A binder for this site on a GFA family protein from Pseudomonadota faced a mixed chemical problem. It had to cover nonpolar side chains spread over strands, loops and a helical stretch, while accommodating nearby charges and exposed backbone. The binder was a nanobody, numbered here sequentially along its chain. All structures and binding outcomes below were computed, not measured.

Target sequence: MCGQVKLRVSKPPVITGACHCTGCQKLSASAFSLTAIIPADGVEVIGQTAIGALHGESKYEYCPNCLNWLLTRPAGMPFANVRPTMFDVPAWSTPFMETCVEERLPWARTSAKHSFPKYPAADQYGPLMAEYAAQAG

Starting nanobody: QVKLQESGGGLVQPGGSLRLSCASSVPLSIFFFLGWYRQAPGKQRELVAGILGKTRTEYADSVKGRFTISRDDAKNTVFLQMNSLTTEDTAVYYCNANSVEGGRPISYWGQGTQVTVSS

Structure prediction before any mutation:
Amino acid sequence: MCGQVKLRVSKPPVITGACHCTGCQKLSASAFSLTAIIPADGVEVIGQTAIGALHGESKYEYCPNCLNWLLTRPAGMPFANVRPTMFDVPAWSTPFMETCVEERLPWARTSAKHSFPKYPAADQYGPLMAEYAAQAG
Amino acid sequence: QVKLQESGGGLVQPGGSLRLSCASSVPLSIFFFLGWYRQAPGKQRELVAGILGKTRTEYADSVKGRFTISRDDAKNTVFLQMNSLTTEDTAVYYCNANSVEGGRPISYWGQGTQVTVSS
């Protein structure tokens, strides 16, 4: 928002999603958070982020000036979970799946193709990512 | 407990080839990412090659066309075929696998295998 920290994306997302959990509602001040998971070498951070928020074990990176939540980097993983709304209306902002639907605000619906009361089972992520990739979305 | 065990490292001449293997104690289907990293002395660990989901592969620019990552789900094994090796490929190579369990991302690492390229 303030331009002190900028993000540049050079690779397509592996999957996109919305999380309805109450933690994400609080962090985003919204009905859900939006995420695009992108290979880390396809995300460039220009400027200095600050690490904050206590929500799980992920590193939440934000702009220290405007406090926008920009991305999360799961430790030891080659991915960055970026906030699609930090970019100019990207085609990949649409959530492909949604998680924690059991915690959603009753009026908050998405166009996600797959909905989970909590989370997919570990062995479902591979097929979900393959389906997402086949749509070239 | 998930365990990853690398093998296949060693000493090789420039221009030579090696094939690294990483055996998993659990089926590979639980991992959304399988990959190889390397770390040369005094340098940061870098991603060399990865399989995202089941079919999308990613390679570091420095190894494109020379290295091939593959998986054999029946053997619970990930491979890295390394061709046209140079001295700059000398490093400890680590197997990495990532899952999401109960909504939590979890990363697993092997102990590493040394690859040395010298004449």
């Amino acid at each position: 928002m303030c331009g002190q920290v900028k993000l540049r994306v050079s690779k397509p997302p592996v999957i996109t999603g919305a999380c309805h959990c109450t933690g994400c509602q609080k962090l985003s001040a919204s009905a859900f958070s939006l995420t695009a998971i992108i290979p880390a070498d396809g995300v460039e951070v220009i400027g200095q982020t600050a690490i904050g928020a206590l929500h799980g074990e992920s590193k939440y990176e934000y702009c220290p000036n405007c406090l926008n939540w920009l991305l999360t980097r799961p430790a030891g993983m080659p991915f960055a979970n970026v906030r699609p709304t930090m970019f100019d209306v990207p085609a990949w902002s649409t959530p492909f799946m949604e998680t924690c639907v059991e915690e959603r605000l009753p009026w908050a619906r998405t166009s996600a193709k797959h909905s989970f009361p909590k989370y997919p089972a570990a062995d479902q992520y591979g097929p979900l990512m393959a389906e997402y990739a086949a749509q070239a979305g | 407990q998930v365990k990853l065990q690398e093998s296949g490292g060693g000493l090789v001449q420039p221009g030579g080839s090696l094939r690294l293997s990483c055996a998993s104690s659990v089926p590979l289907s639980i991992f959304f990412f399988l990959g190889w990293y390397r770390q040369a002395p005094g340098k940061q660990r870098e991603l060399v090659a990865g399989i995202l989901g089941k079919t999308r592969t990613e390679y570091a620019d420095s190894v494109k066309g020379r290295f091939t990552i593959s998986r054999d789900d029946a053997k619970n094994t990930v491979f890295l075929q390394m061709n046209s090796l140079t001295t700059e490929d000398t490093a400890v190579y680590y197997c990495n696998a990532n899952s999401v369990e109960g909504g939590r991302p979890i990363s697993y690492w092997g102990q590493g295998t040394q690859v040395t390229v010298s004449s």

## Design 1: L52W, G53D, V100M

Together, L52W, G53D and V100M likely made the nanobody a tighter binder than the start. In CDR2, Leu52 had rested on the target's Val14 and Phe79, and the broader Trp ring also covered Pro39 and Pro78. Asp53 settled against target Met129, which Gly had only grazed, while Met100 in CDR3 kept Val's contact with target Tyr125. Neighbouring contacts shifted too. Burying more nonpolar surface plausibly helped, but no substitution could be credited alone. All three were carried forward.

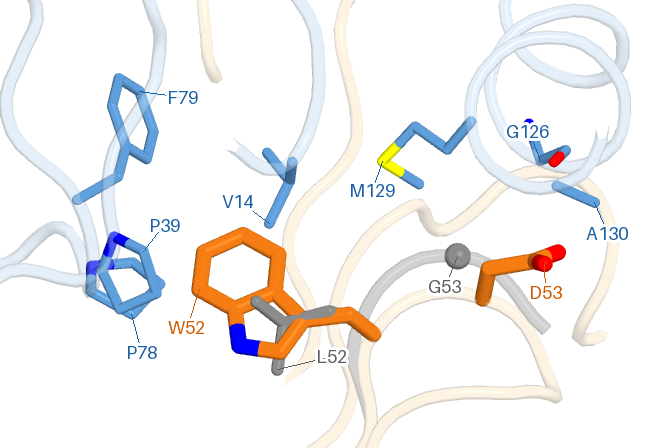
L52W and G53D near target Val14, Pro39, Pro78, Phe79 and Met129, with old side chains gray, new ones orange and target residues blue. Each close-up shows one of several predicted models, with close polar atoms joined by dashes; the text counts only contacts that most of the models share.

## Design 2: G102N

The G102N variant brought no predicted gain or loss against the best design so far. Both Gly and Asn at this CDR3 position merely brushed target Tyr119, so the added amide apparently found no useful partner. Gly102 stayed.

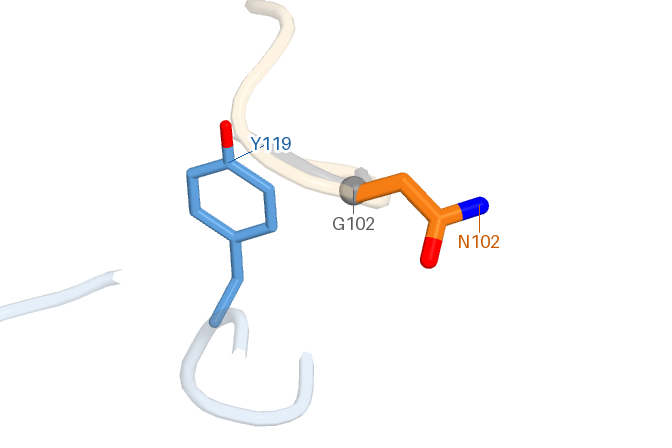
G102N beside target Tyr119.

## Design 3: D53S, M100I, G103R

Against the best design so far, D53S, M100I and G103R together likely tied on binding. Ser53 lay against target Gly126 instead of Met129, Ile100 still met Tyr125, and Arg103 leaned on Tyr119, which Gly had hardly reached. The backbone of binder Gly102 also gained a hydrogen bond to Tyr125. The new contacts were either worth little or offset by costs, and none of these substitutions was kept.

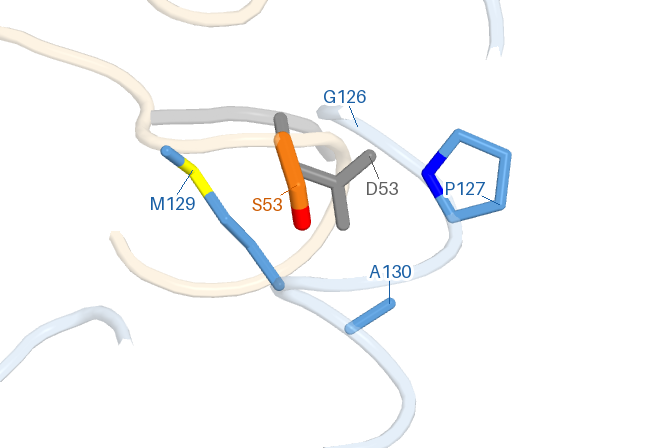
D53S near target Gly126 and Met129.

## Design 4: R56K, E58D, P105I

The combination of R56K, E58D and P105I was predicted to be severely detrimental to binding and was discarded. In CDR2, Arg56 had hydrogen-bonded to the backbone of target Pro12 and lain against Pro12, Val14 and Pro39, while Glu58 formed a salt bridge with target Lys11. In CDR3, Pro105 had nestled against target Pro74, Met77 and Phe79. The variant could not be placed reliably on the target, so the damage could not be traced to any one substitution.

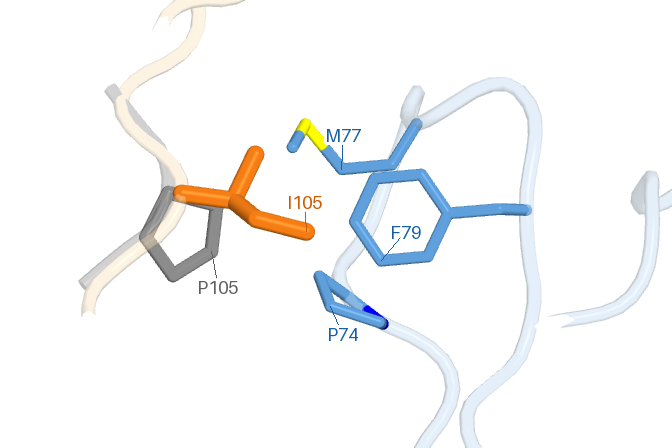
P105I with target Pro74, Met77 and Phe79.

## Design 5: S29R

With S29R, the modelled complex was about as stable as before. Ser29 in CDR1 had skimmed target Ala122 and Asp123, whereas Arg formed a salt bridge with Asp123. Meanwhile, binder Glu58 lost its packing against target Lys11. Exposed ion pairs often barely repay the cost of shedding water, which may explain the tie. Ser29 remained.

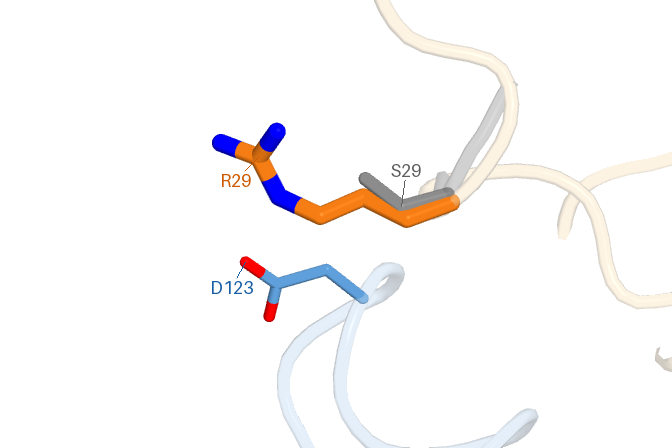
S29R beside target Asp123.

## Design 6: R56H

R56H likely made the nanobody a looser binder than the best design so far. His held no consistent contact with the target, giving up Arg's hydrogen bond to Pro12 and its nonpolar contacts, and binder Glu58 stopped packing on target Lys11. The short ring probably could not deliver a hydrogen-bond donor as far as Arg did. Arg56 was retained.

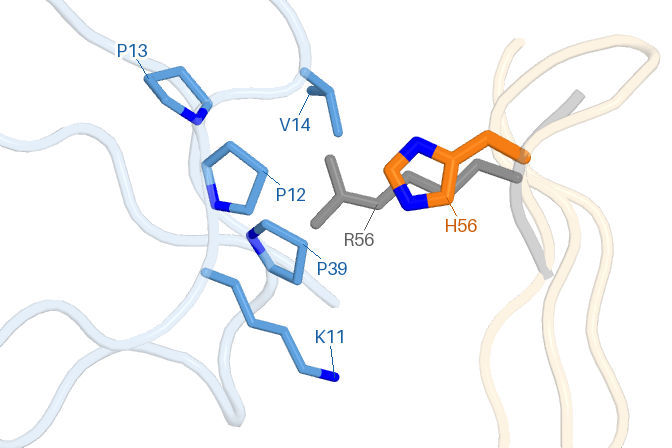
R56H near target Lys11, Pro12, Val14 and Pro39.

## Design 7: P105D

The P105D variant was dropped, with far worse predicted binding. No trustworthy arrangement of the complex emerged, leaving the new contacts unknown. Pro105 had sat against the target's nonpolar Pro74, Met77 and Phe79, where a carboxylate would be costly to bury. Losing proline's restraint on the loop may also have mattered, a possibility shared with the Ile in design 4.

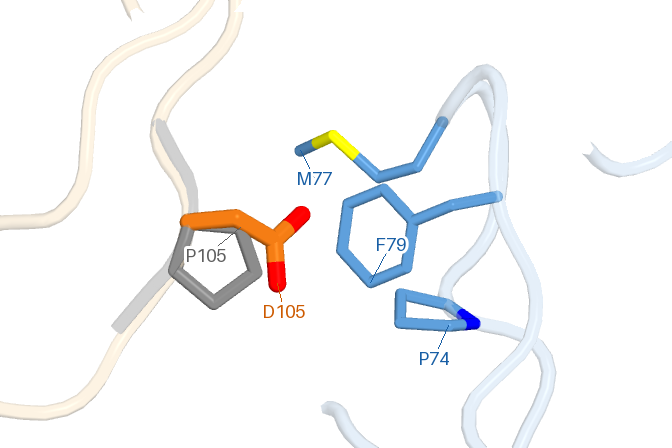
P105D near target Pro74, Met77 and Phe79, with the variant laid onto the earlier design's pose.

## Design 8: I30T, F32Y, N98Q

Against the best design so far, I30T, F32Y and N98Q together likely lost on binding. In CDR1, Thr30 remained marginal, near target Ala122, and Tyr32 kept Phe's contacts with Phe79 and Met129. In CDR3, Gln98 touched target Pro78 as Asn had. These nearly unchanged contacts did not explain the loss, though a hydroxyl or a longer amide might have fitted poorly in nonpolar surroundings. The set was discarded.

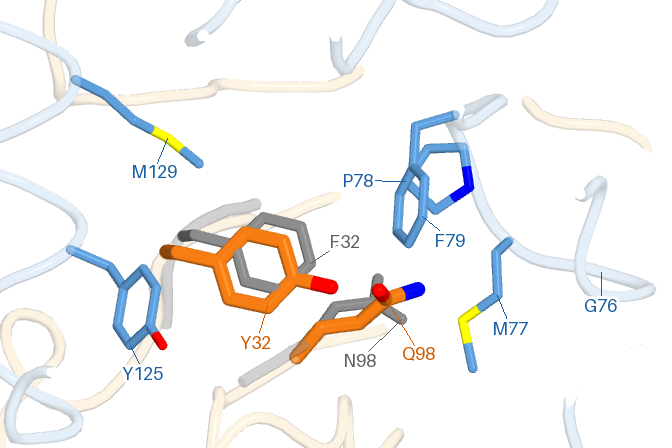
F32Y and N98Q near target Pro78, Phe79 and Met129.

## Design 9: I30F

I30F was likely neutral for binding. Phe rested on target Ala122, where Ile had only grazed Ala122 and Asp123. A contact with so small a side chain, at the rim of the site, presumably buried little surface. Ile30 stayed.

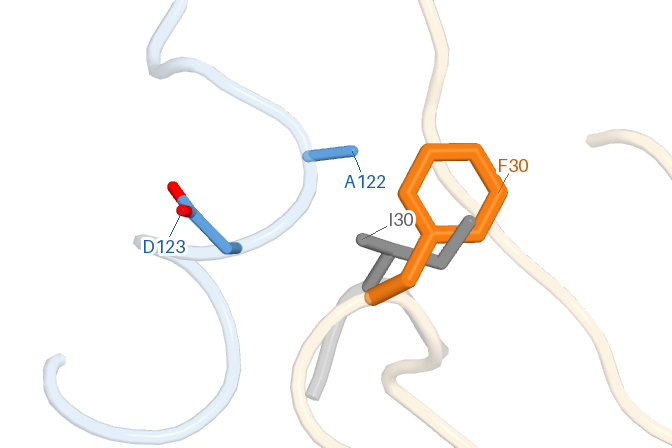
I30F beside target Ala122 and Asp123.

## Design 10: R56Y

With R56Y, the complex was predicted to be less stable, and the substitution was not adopted. Tyr only brushed target Lys11 and Pro39, and its hydroxyl did not replace Arg's hydrogen bond to Pro12. A rigid ring seemed unable to follow the flexible Arg's path. Binder Glu58 again lost its packing on Lys11.

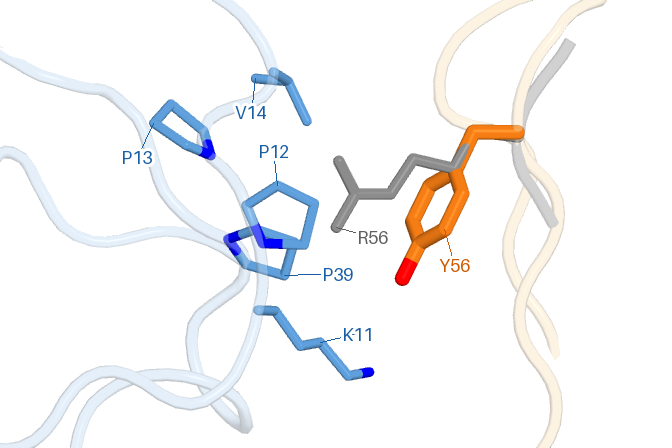
R56Y near target Lys11, Pro12 and Pro39.

## Design 11: R56I

R56I likely loosened binding relative to the best design so far. The short, branched Ile had no side-chain donor and left Arg's target partners, Pro12, Val14 and Pro39, making only a glancing contact with Ala133. Binder Glu58 also ceased packing on target Lys11. Arg56 stayed.

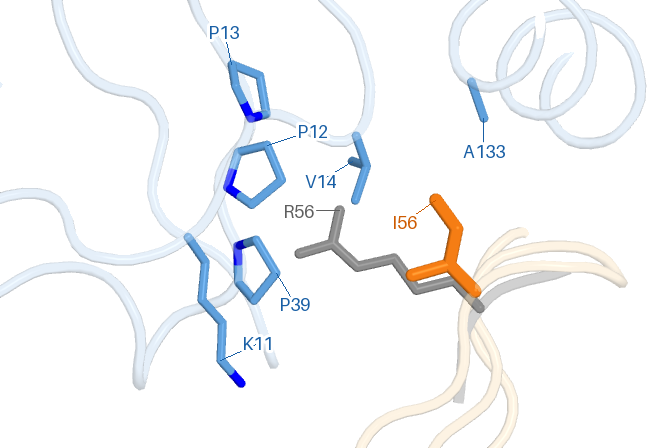
R56I with target Pro12, Val14, Pro39 and Ala133.

## Design 12: R56W

The R56W variant was predicted to bind worse and was set aside. Trp preserved the packing on target Val14 and Pro39, yet lost Pro12 and its hydrogen bond. Every single substitution at this position had removed both that bond and binder Glu58's packing on target Lys11, suggesting that nonpolar contact could not replace this polar arrangement.

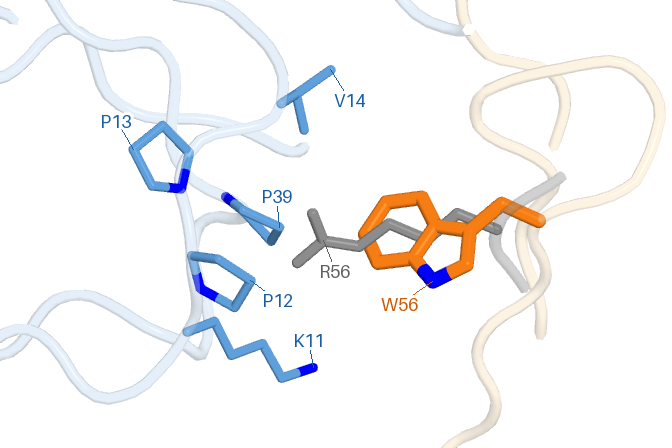
R56W near target Pro12, Val14 and Pro39.

## Design 13: D53G

Against the best design so far, D53G likely won on binding, and it was carried forward. Restoring the original Gly reduced Asp's contact with target Met129 to a light touch on Gly126 and Met129, and binder Arg56 stopped packing on target Pro39. Lost contacts did not explain a gain. Gly may have eased the CDR2 turn or spared a charge beside the target's helix. The benefit in design 1 thus appeared to come from L52W, V100M or both.

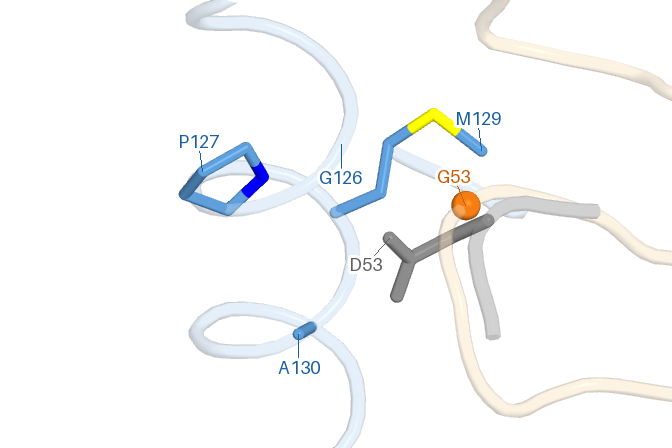
D53G near target Gly126 and Met129.

## Design 14: S107D

S107D was predicted to be neutral for binding. Ser and Asp at this CDR3 position both touched target Met77. The carboxylate could perhaps stay in water here, unlike at position 105. Ser107 was kept.

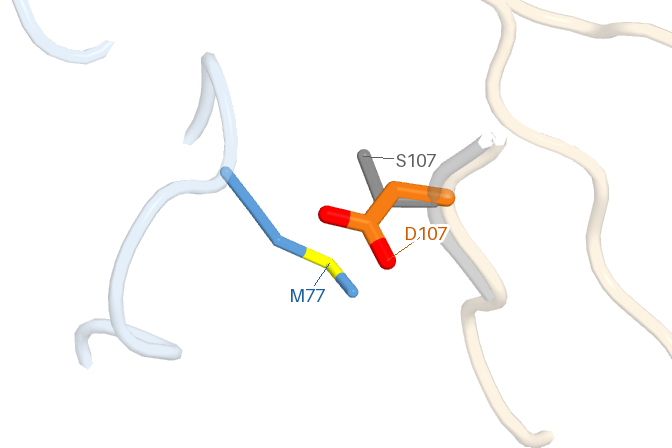
S107D beside target Met77.

## Design 15: F32M

With F32M, the complex was expected to be as stable as before. Met kept Phe's contact with target Met129 but lost Phe79, while binder Arg56 regained target Pro39. A flexible nonpolar chain seemed an adequate substitute for the ring, but offered no advantage, so Phe32 remained.

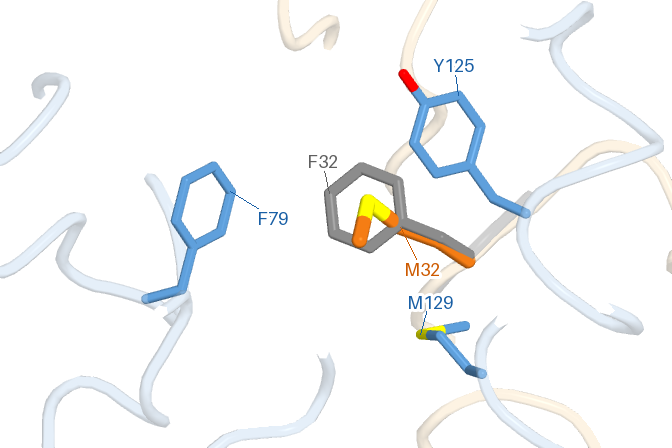
F32M near target Phe79, Tyr125 and Met129.

## Design 16: I30L, W52L, E58D

Together, I30L, W52L and E58D likely made the nanobody a much looser binder, and they were discarded. Leu30 was as peripheral as Ile, and Asp58 kept the salt bridge to target Lys11 but lost Glu's packing against it. Leu52 held target Val14 and Phe79 while uncovering Pro39 and Pro78. CDR3 shifted as well: Asn98 moved from target Pro78 to Met77, Pro105 left Phe79, and Ser107 left Met77. Shrinking Trp52 was a plausible cause, but E58D appeared in design 4 too, and neither was tested alone.

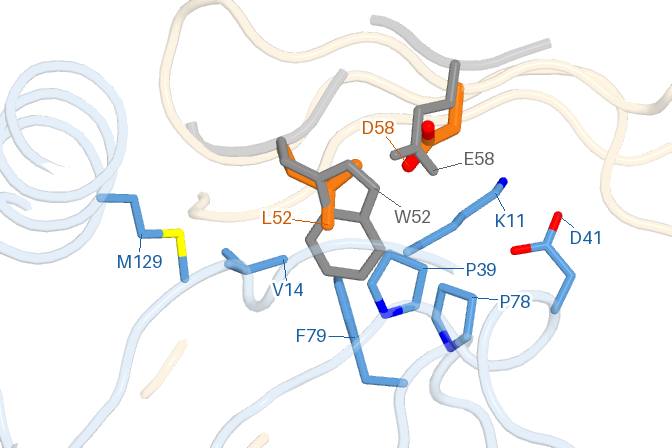
W52L and E58D near target Lys11, Val14, Pro39, Pro78 and Phe79.

## Design 17: N98V

The N98V variant was a keeper, predicted to bind better than the best design so far. Asn98 had touched target Pro78, whereas Val lay against Met77. Binder Phe32 also gained contacts with target Val14, Ile37 and Tyr125. Replacing an amide with a compact hydrocarbon probably suited this nonpolar patch and let Phe32 settle further in.

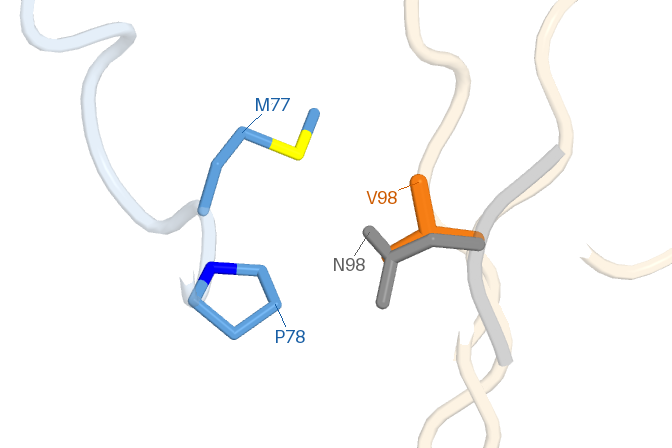
N98V beside target Met77 and Pro78.

## What the target asked of a binder

Design 17 was the best overall, differing from the start by L52W, N98V and V100M. Its predicted binding was far better than the start's, although the modelled interface was only moderately confident.

Final nanobody: QVKLQESGGGLVQPGGSLRLSCASSVPLSIFFFLGWYRQAPGKQRELVAGIWGKTRTEYADSVKGRFTISRDDAKNTVFLQMNSLTTEDTAVYYCNAVSMEGGRPISYWGQGTQVTVSS

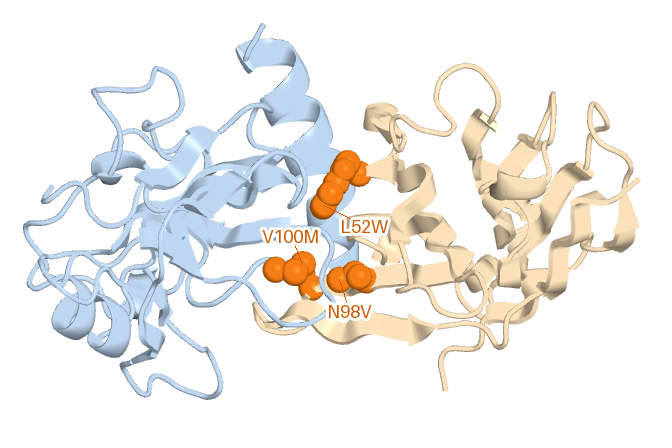
The whole final complex, with the target pale blue, the binder pale orange and side chains that differ from the start as orange spheres.

The predictions favored nonpolar cover for the middle of the site. On the binder, that meant a broad Trp52 across target Val14, Pro39, Pro78 and Phe79, Phe32 reaching Phe79 and Met129, a compact Val98 on Met77, and Pro105 on Met77 and Phe79. Binder Phe33 lay on target Pro78 and Met100 on Tyr125, though neither was varied alone.

Alongside this patch, they favored the long hydrogen-bond donor Arg56, which in the final model bonded to the backbone of target Pro12 and Pro13. Binder Glu58 paired with target Lys11 despite the like charge of nearby Asp41, and binder Arg104, never varied, paired with target Glu57.

The predictions argued against rings or Ile at binder position 56, Asp at 105, and Asp in place of Gly at 53. Added contacts or charges at 29, 30, 102 and 107 brought no predicted gain.